A loop glutamate, with an aspartate two places before it and another glutamate two places after, is the most distinctive residue of this site on a DUF6894 domain-containing protein from Bradyrhizobium. The binder is an antibody Fv. Every structure and binding outcome here is a computational prediction, and none comes from an assay.

Target sequence: MQRYYFPMIHNGRLQPDGEGEMFGSADLASQYGASVARDIGGDPDYDRVSETVVLVFDGEGAEIARHVVQGD

Starting design: VH: EVQLVQSGPEVKKPGASIKVSCRASGYSFTSSKFTWVRQAPGQGLEWMGWIQVPNGLTNSAQKFQGRVTMTTDTSTSTAYMEVRSLRSDDTAVYYCARTPGPRIFSRYSMYWGQGTLVTVSS VL: DIVMTQSPLSLPVTLGQPASISCRSSRGLLDSGGYTFLNWFQQRPGQSPRRLIHNVSNRASGVPDRFSGSGSRTDFTLKISRVEAEDVGVYYCMQSLQDTYTFGQGTKVEIK

Numbering runs sequentially along each chain and follows no antibody scheme. Binder residues are marked VH or VL, and unmarked residues belong to the target. Each variant is built on the incumbent, the best design so far, and compared with it.

## Variant 1: VH F105Y

VH F105Y, in CDR-H3, is predicted to bind far better and becomes the incumbent. The starting design cannot be placed reliably on the target, so there are no earlier contacts to compare. VH Y105 nestles among F6, M8, V36, I40 and V54 and hydrogen-bonds to the backbone of F6 and P7. Tyrosine probably suits this spot because its ring covers nonpolar surface while its hydroxyl satisfies the nearby main chain.

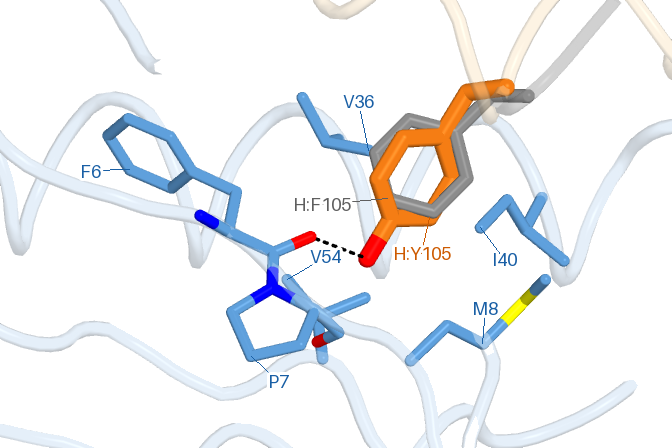
VH F105Y with target F6, P7, M8, V36, I40 and V54, showing the old side chain in gray, the new one in orange and target residues in blue. Each close-up shows one of several predicted models, with close polar atoms joined by dashes; the text follows the consensus of the predictions, so the two can differ.

## Variant 2: VH R98S and VH Y111N

The CDR-H3 pair VH R98S and VH Y111N ranks worse and is dropped. VH R98 forms a salt bridge with D39 and VH Y111 grazes P44, whereas neither replacement keeps a lasting contact. The lost charge pair is the likelier cause, though the edits are not tested separately.

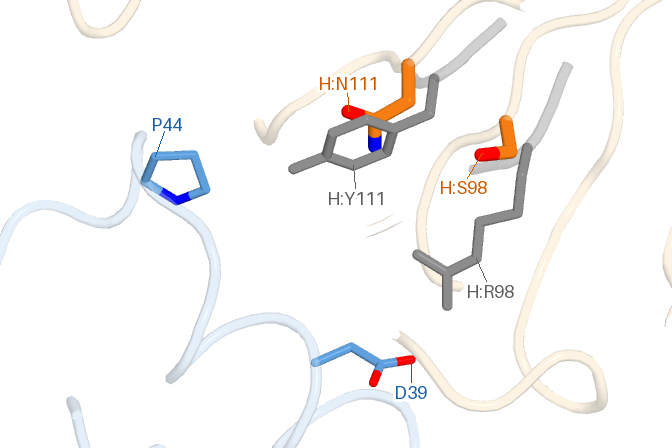
VH R98S and VH Y111N with target D39 and P44.

## Variant 3: VH P102R

VH P102R, in CDR-H3, is expected to reduce affinity, so the incumbent stands. The proline rests against F6, Y32 and V36. Arginine instead forms salt bridges with D17 and E21 and a hydrogen bond to the G20 backbone. Meanwhile VH P54 loses F23, VH R98 loses D39 and VH I104 loses P7, which may outweigh the new polar contacts.

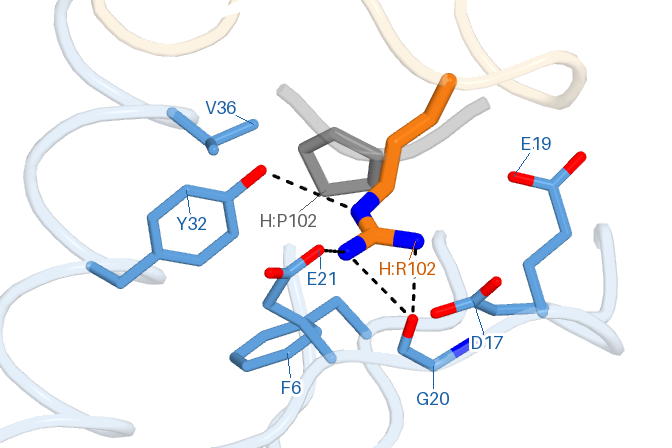
VH P102R among target F6, D17, E19, G20, E21, Y32 and V36.

## Variant 4: VH N55Y

With VH N55Y in CDR-H2, the design is expected to be a stronger binder, and the edit is kept. The asparagine's hydrogen bond to the M22 backbone gives way to ring packing against M1 and F23. VH S31 gains a hydrogen bond to S35, and E19 exchanges its salt bridge with VH R103 for one with VH K33 while also meeting VH W50. Covering nonpolar surface plausibly helps, as may these wider shifts.

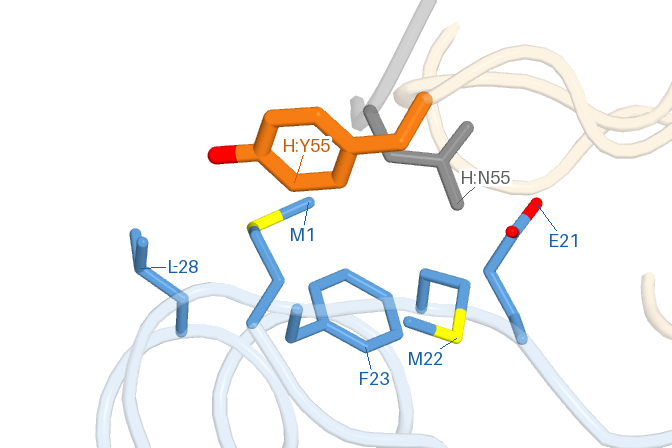
VH N55Y beside target M1, E21, M22, F23 and L28.

## Variant 5: VH K33E and VH R98G

Combining VH K33E in CDR-H1 with VH R98G in CDR-H3 is predicted to be strongly deleterious. In the incumbent, VH K33 pairs with E19 and VH R98 with D39, but the variant has no dependable binding orientation. Removing both positive charges and adding a negative one probably works against this acidic surface. Neither edit is kept.

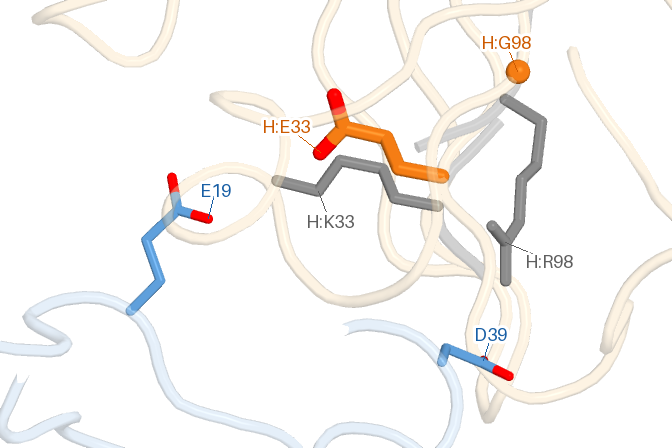
VH K33E and VH R98G with target E19 and D39.

## Variant 6: VH S31T

VH S31T, in CDR-H1, ranks better and joins the incumbent. Like serine, threonine lies against S35 and V36 and hydrogen-bonds to D39. It gives up the hydrogen bond to S35 but reaches Y32, suggesting that the added methyl improves the fit to the helix. Elsewhere, VH R103 regains its E19 salt bridge, VH P54 meets E21 and VH I104 meets M8, while VH S28 loses its bond to S35 and VH Q52 its packing against E21.

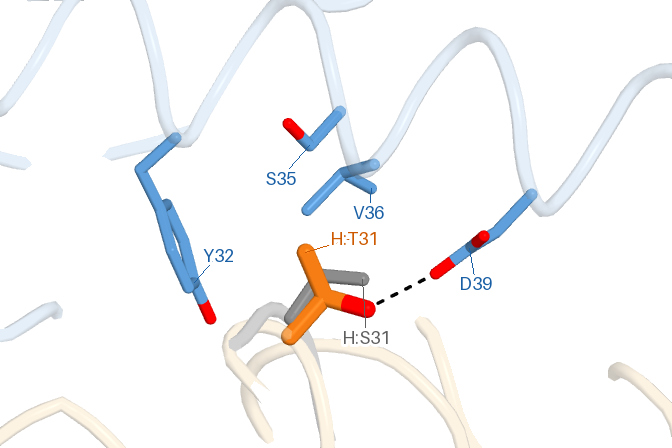
VH S31T beside target Y32, S35, V36 and D39.

## Variant 7: VH Y105N, VL S32D and VL G33R

VH Y105N, together with the CDR-L1 edits VL S32D and VL G33R, is predicted to bind far worse and is discarded. The Fv docks differently, and VH N105 offers a backbone hydrogen bond to Q15 in place of the tyrosine's hydrophobic seat. VL D32 loses the serine's faint contact with R13 and P16, and VL R33 lies against Y5, whereas the glycine backbone bonds to R13. Losing the ring is a plausible cause, but the VL edits may contribute.

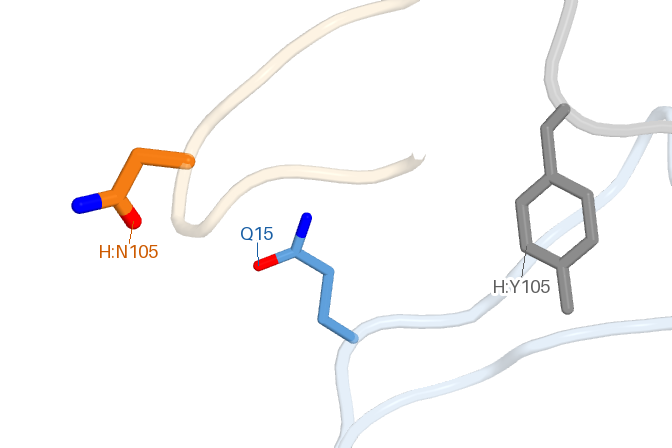
VH Y105N and target Q15, with the old binder superimposed on the new pose.

## Variant 8: VH P102R

On the updated incumbent, VH P102R is expected to give a weaker binder and is not kept. Proline here contacts D17, E19 and Y32. Arginine touches F6, forms salt bridges with D17, E19 and E21, and hydrogen-bonds to Y32 and the G20 backbone. VL G33 also gains a bond to Q15. However, VH W50 loses E19, VH Q52 loses G20 and VH I104 loses M8, so accommodating the long side chain may again cost its neighbours too much.

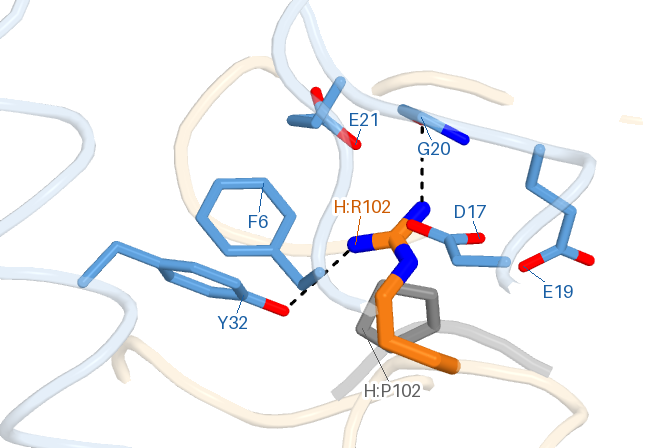
VH P102R with target F6, D17, E19, G20, E21 and Y32.

## Variant 9: VH S28T

The CDR-H1 edit VH S28T is predicted to be neutral, and serine stays. Serine only brushes D39, while threonine hydrogen-bonds to it. The bond may add little because D39 already has a partner in VH T31.

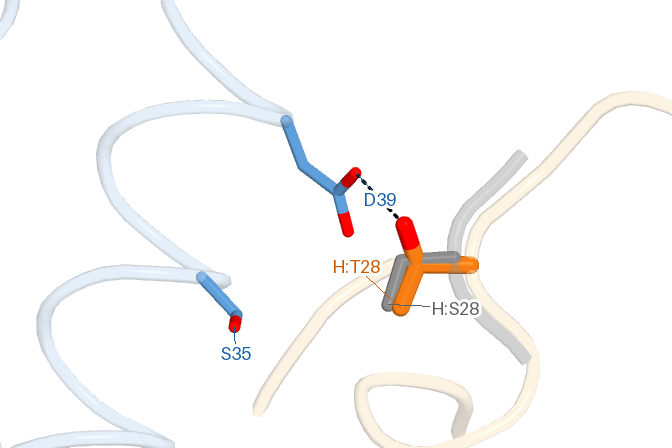
VH S28T near target S35 and D39.

## Variant 10: VH Q52K and VH P100L

Together, VH Q52K in CDR-H2 and VH P100L in CDR-H3 are expected to enhance affinity, and both are carried forward. The glutamine's hydrogen bonds to E21 and the G20 backbone are replaced by lysine salt bridges with E19 and E21. Leucine reaches D39, whereas proline has no persistent contact. VH R103 gains packing against E19 and VL G33 a bond to Q15, though VH K33 and VH W50 lose E19 and VH P54 lets go of E21. Charge pairing, added packing or both could explain the gain.

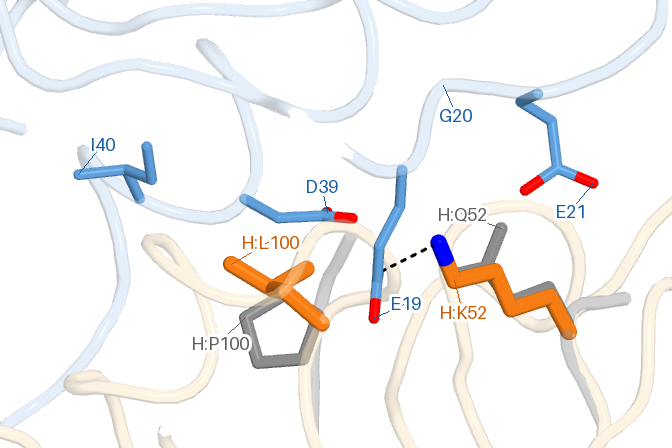
VH Q52K and VH P100L with target E19, G20, E21, D39 and I40.

## Variant 11: VH T31Y and VH P54A

The variant carrying VH T31Y in CDR-H1 and VH P54A in CDR-H2 ranks far worse, leaving the incumbent in place. Tyrosine keeps Y32 and S35 and hydrogen-bonds to Q31, but gives up the threonine's contacts with V36 and D39. Alanine loses the proline's packing against F23 and Y32. New contacts from VH Y55 and VH I104 do not appear to compensate. One side chain may be too large, the other too small, or both.

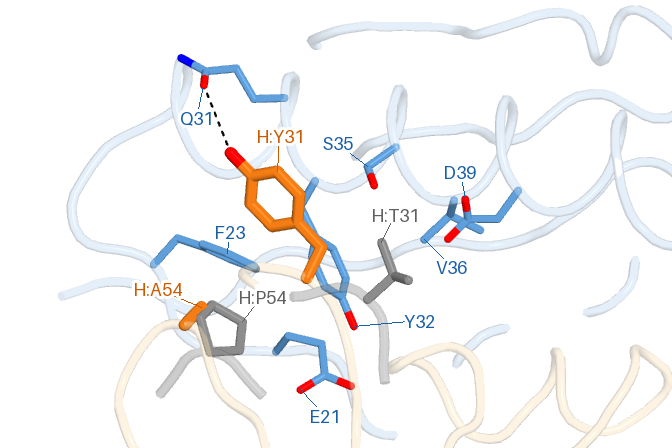
VH T31Y and VH P54A with target E21, F23, Q31, Y32, S35, V36 and D39.

## Variant 12: VL S61N

VL S61N, in CDR-L2, ranks about the same and is not adopted. Both residues sit against P44 and hydrogen-bond to D45 through their own backbone, which probably explains why the swap matters so little.

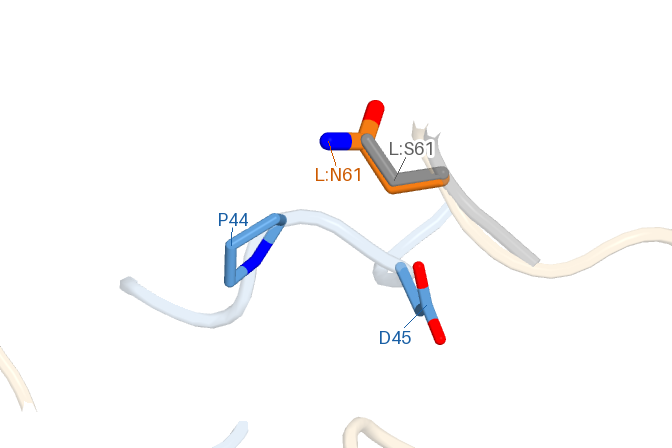
VL S61N beside target P44 and D45.

## Variant 13: VH Y105R, VL D31G and VL Y35E

VH Y105R plus the CDR-L1 edits VL D31G and VL Y35E is expected to reduce affinity sharply, and none is retained. Arginine keeps neither the tyrosine's hydrophobic packing nor its bonds to the F6 and P7 backbone. VL G31 loses a marginal contact with P16, and VL E35 skims Q15 much as VL Y35 does. CDR-H3 also loses the VH R103 salt bridge to E19 and the packing of VH R107 against M8 and VH Y108 against Y46. This points toward VH Y105R without isolating it.

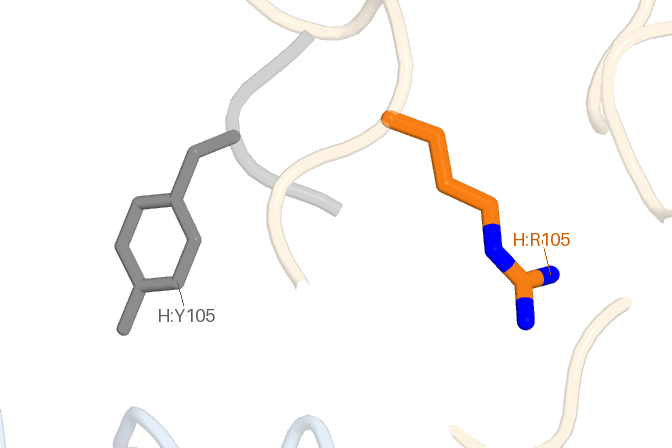
VH Y105R, with the old binder superimposed on the new pose and no target residue drawn.

## Variant 14: VH S28T

Repeated on the present incumbent, VH S28T is predicted to bind about equally well and is left out. A glancing contact with D39 again becomes a hydrogen bond, showing that an added bond need not improve a prediction.

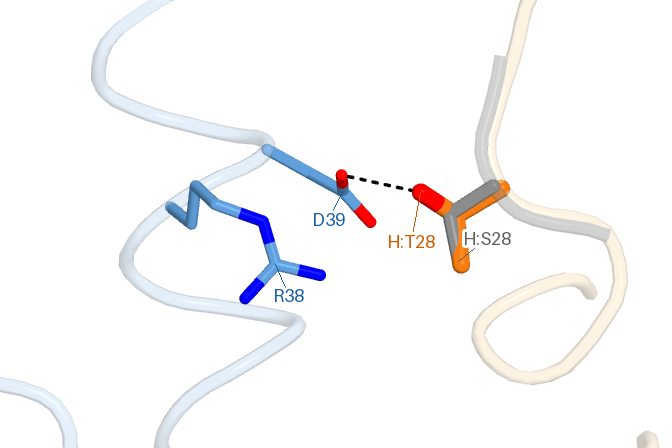
VH S28T near target R38 and D39.

## Variant 15: VH P54K

VH P54K, in CDR-H2, is predicted to be deleterious, so proline stays. Lysine retains the contact with F23 but loses Y32. VH I104 gains P7 and P16, and VH R103 trades packing against E19 for a backbone hydrogen bond. A compact ring probably fits against F23 and Y32 better than a flexible, charged chain.

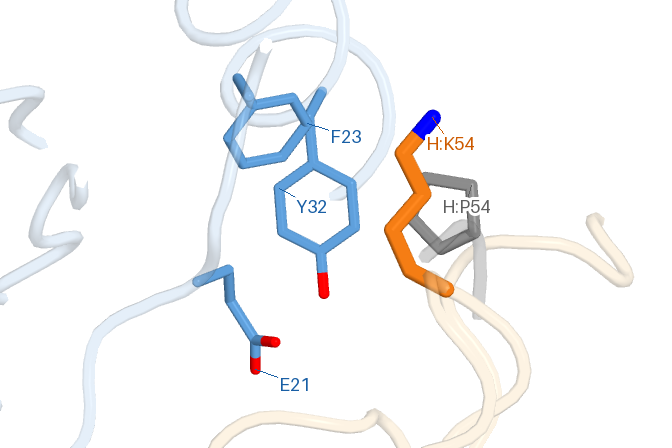
VH P54K with target E21, F23 and Y32.

## Variant 16: VH V53L, VH P102R and VH I104V

With VH V53L in CDR-H2 and VH P102R and VH I104V in CDR-H3, the design is predicted to bind better and becomes the incumbent. Where proline contacts only Y32, arginine lies against F6, D17, G20 and Y32, forms salt bridges with D17 and E21, and bonds to the G20 backbone. VH V104 keeps the isoleucine's M8 and Q15 contacts and adds P16 and D17. VH L53, like the valine, scarcely reaches the target.

The backbones of VH S28 and VH R103 gain bonds to D39 and E19, respectively. VH Y55 swaps M1 for E21, while VH K52 stops packing against E21 and VH L100 against D39. Since VH P102R alone ranks worse on earlier incumbents, context seems to matter. The smaller VH V104 may make room, but VH V53L and the edits inherited from variant 10 could also be responsible.

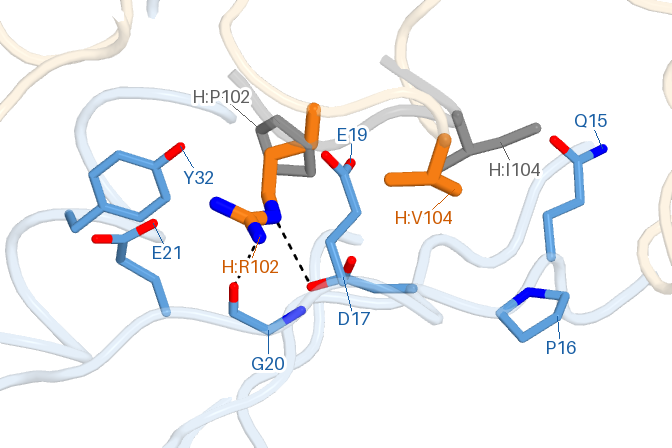
VH P102R and VH I104V with target Q15, P16, D17, E19, G20, E21 and Y32.

## The final design

Variant 16 is the overall best and ranks far better than the start, with a confidently predicted interface. It carries the VH edits S31T, Q52K, V53L, N55Y, P100L, P102R, I104V and F105Y, and VL is unchanged.

Final design: VH: EVQLVQSGPEVKKPGASIKVSCRASGYSFTTSKFTWVRQAPGQGLEWMGWIKLPYGLTNSAQKFQGRVTMTTDTSTSTAYMEVRSLRSDDTAVYYCARTLGRRVYSRYSMYWGQGTLVTVSS VL: DIVMTQSPLSLPVTLGQPASISCRSSRGLLDSGGYTFLNWFQQRPGQSPRRLIHNVSNRASGVPDRFSGSGSRTDFTLKISRVEAEDVGVYYCMQSLQDTYTFGQGTKVEIK

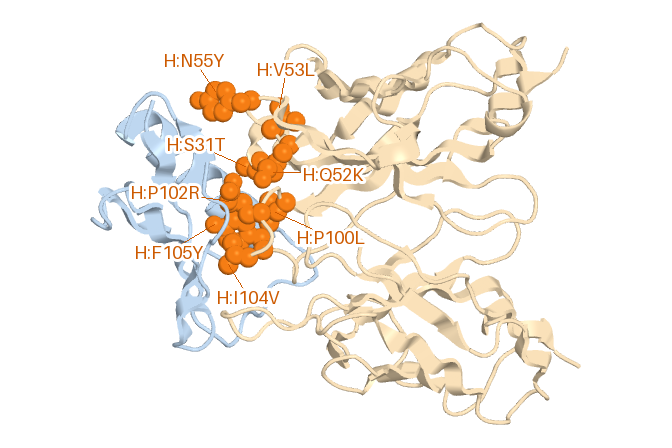
The whole final complex, with the target in pale blue, the binder in pale orange and side chains that differ from the start as orange spheres.

## What the target wants

Above all, the predictions favor tyrosine at VH 105, with a ring for M8, V36 and I40 and a hydroxyl for the F6 backbone. Around F23 and the helix they favor shape matching, with a small branched threonine at VH 31, proline at VH 54 and an aromatic ring at VH 55. For the acidic D17, E19 and E21 they favor designs with positive charge, namely lysine at VH 52 and, only in the final combination with valine at VH 104, arginine at VH 102. VH Y108, VH S109 and VL S61 complete the interface along the loop from D43 to D45.

The predictions disfavor combinations that remove the VH 105 ring, strip positive charge from VH 33 or VH 98, or pair a bulky VH 31 with a small VH 54. Lysine at VH 54 also fares worse, so positive charge does not suit every position. New polar contacts appear most useful when the surrounding packing can accommodate them.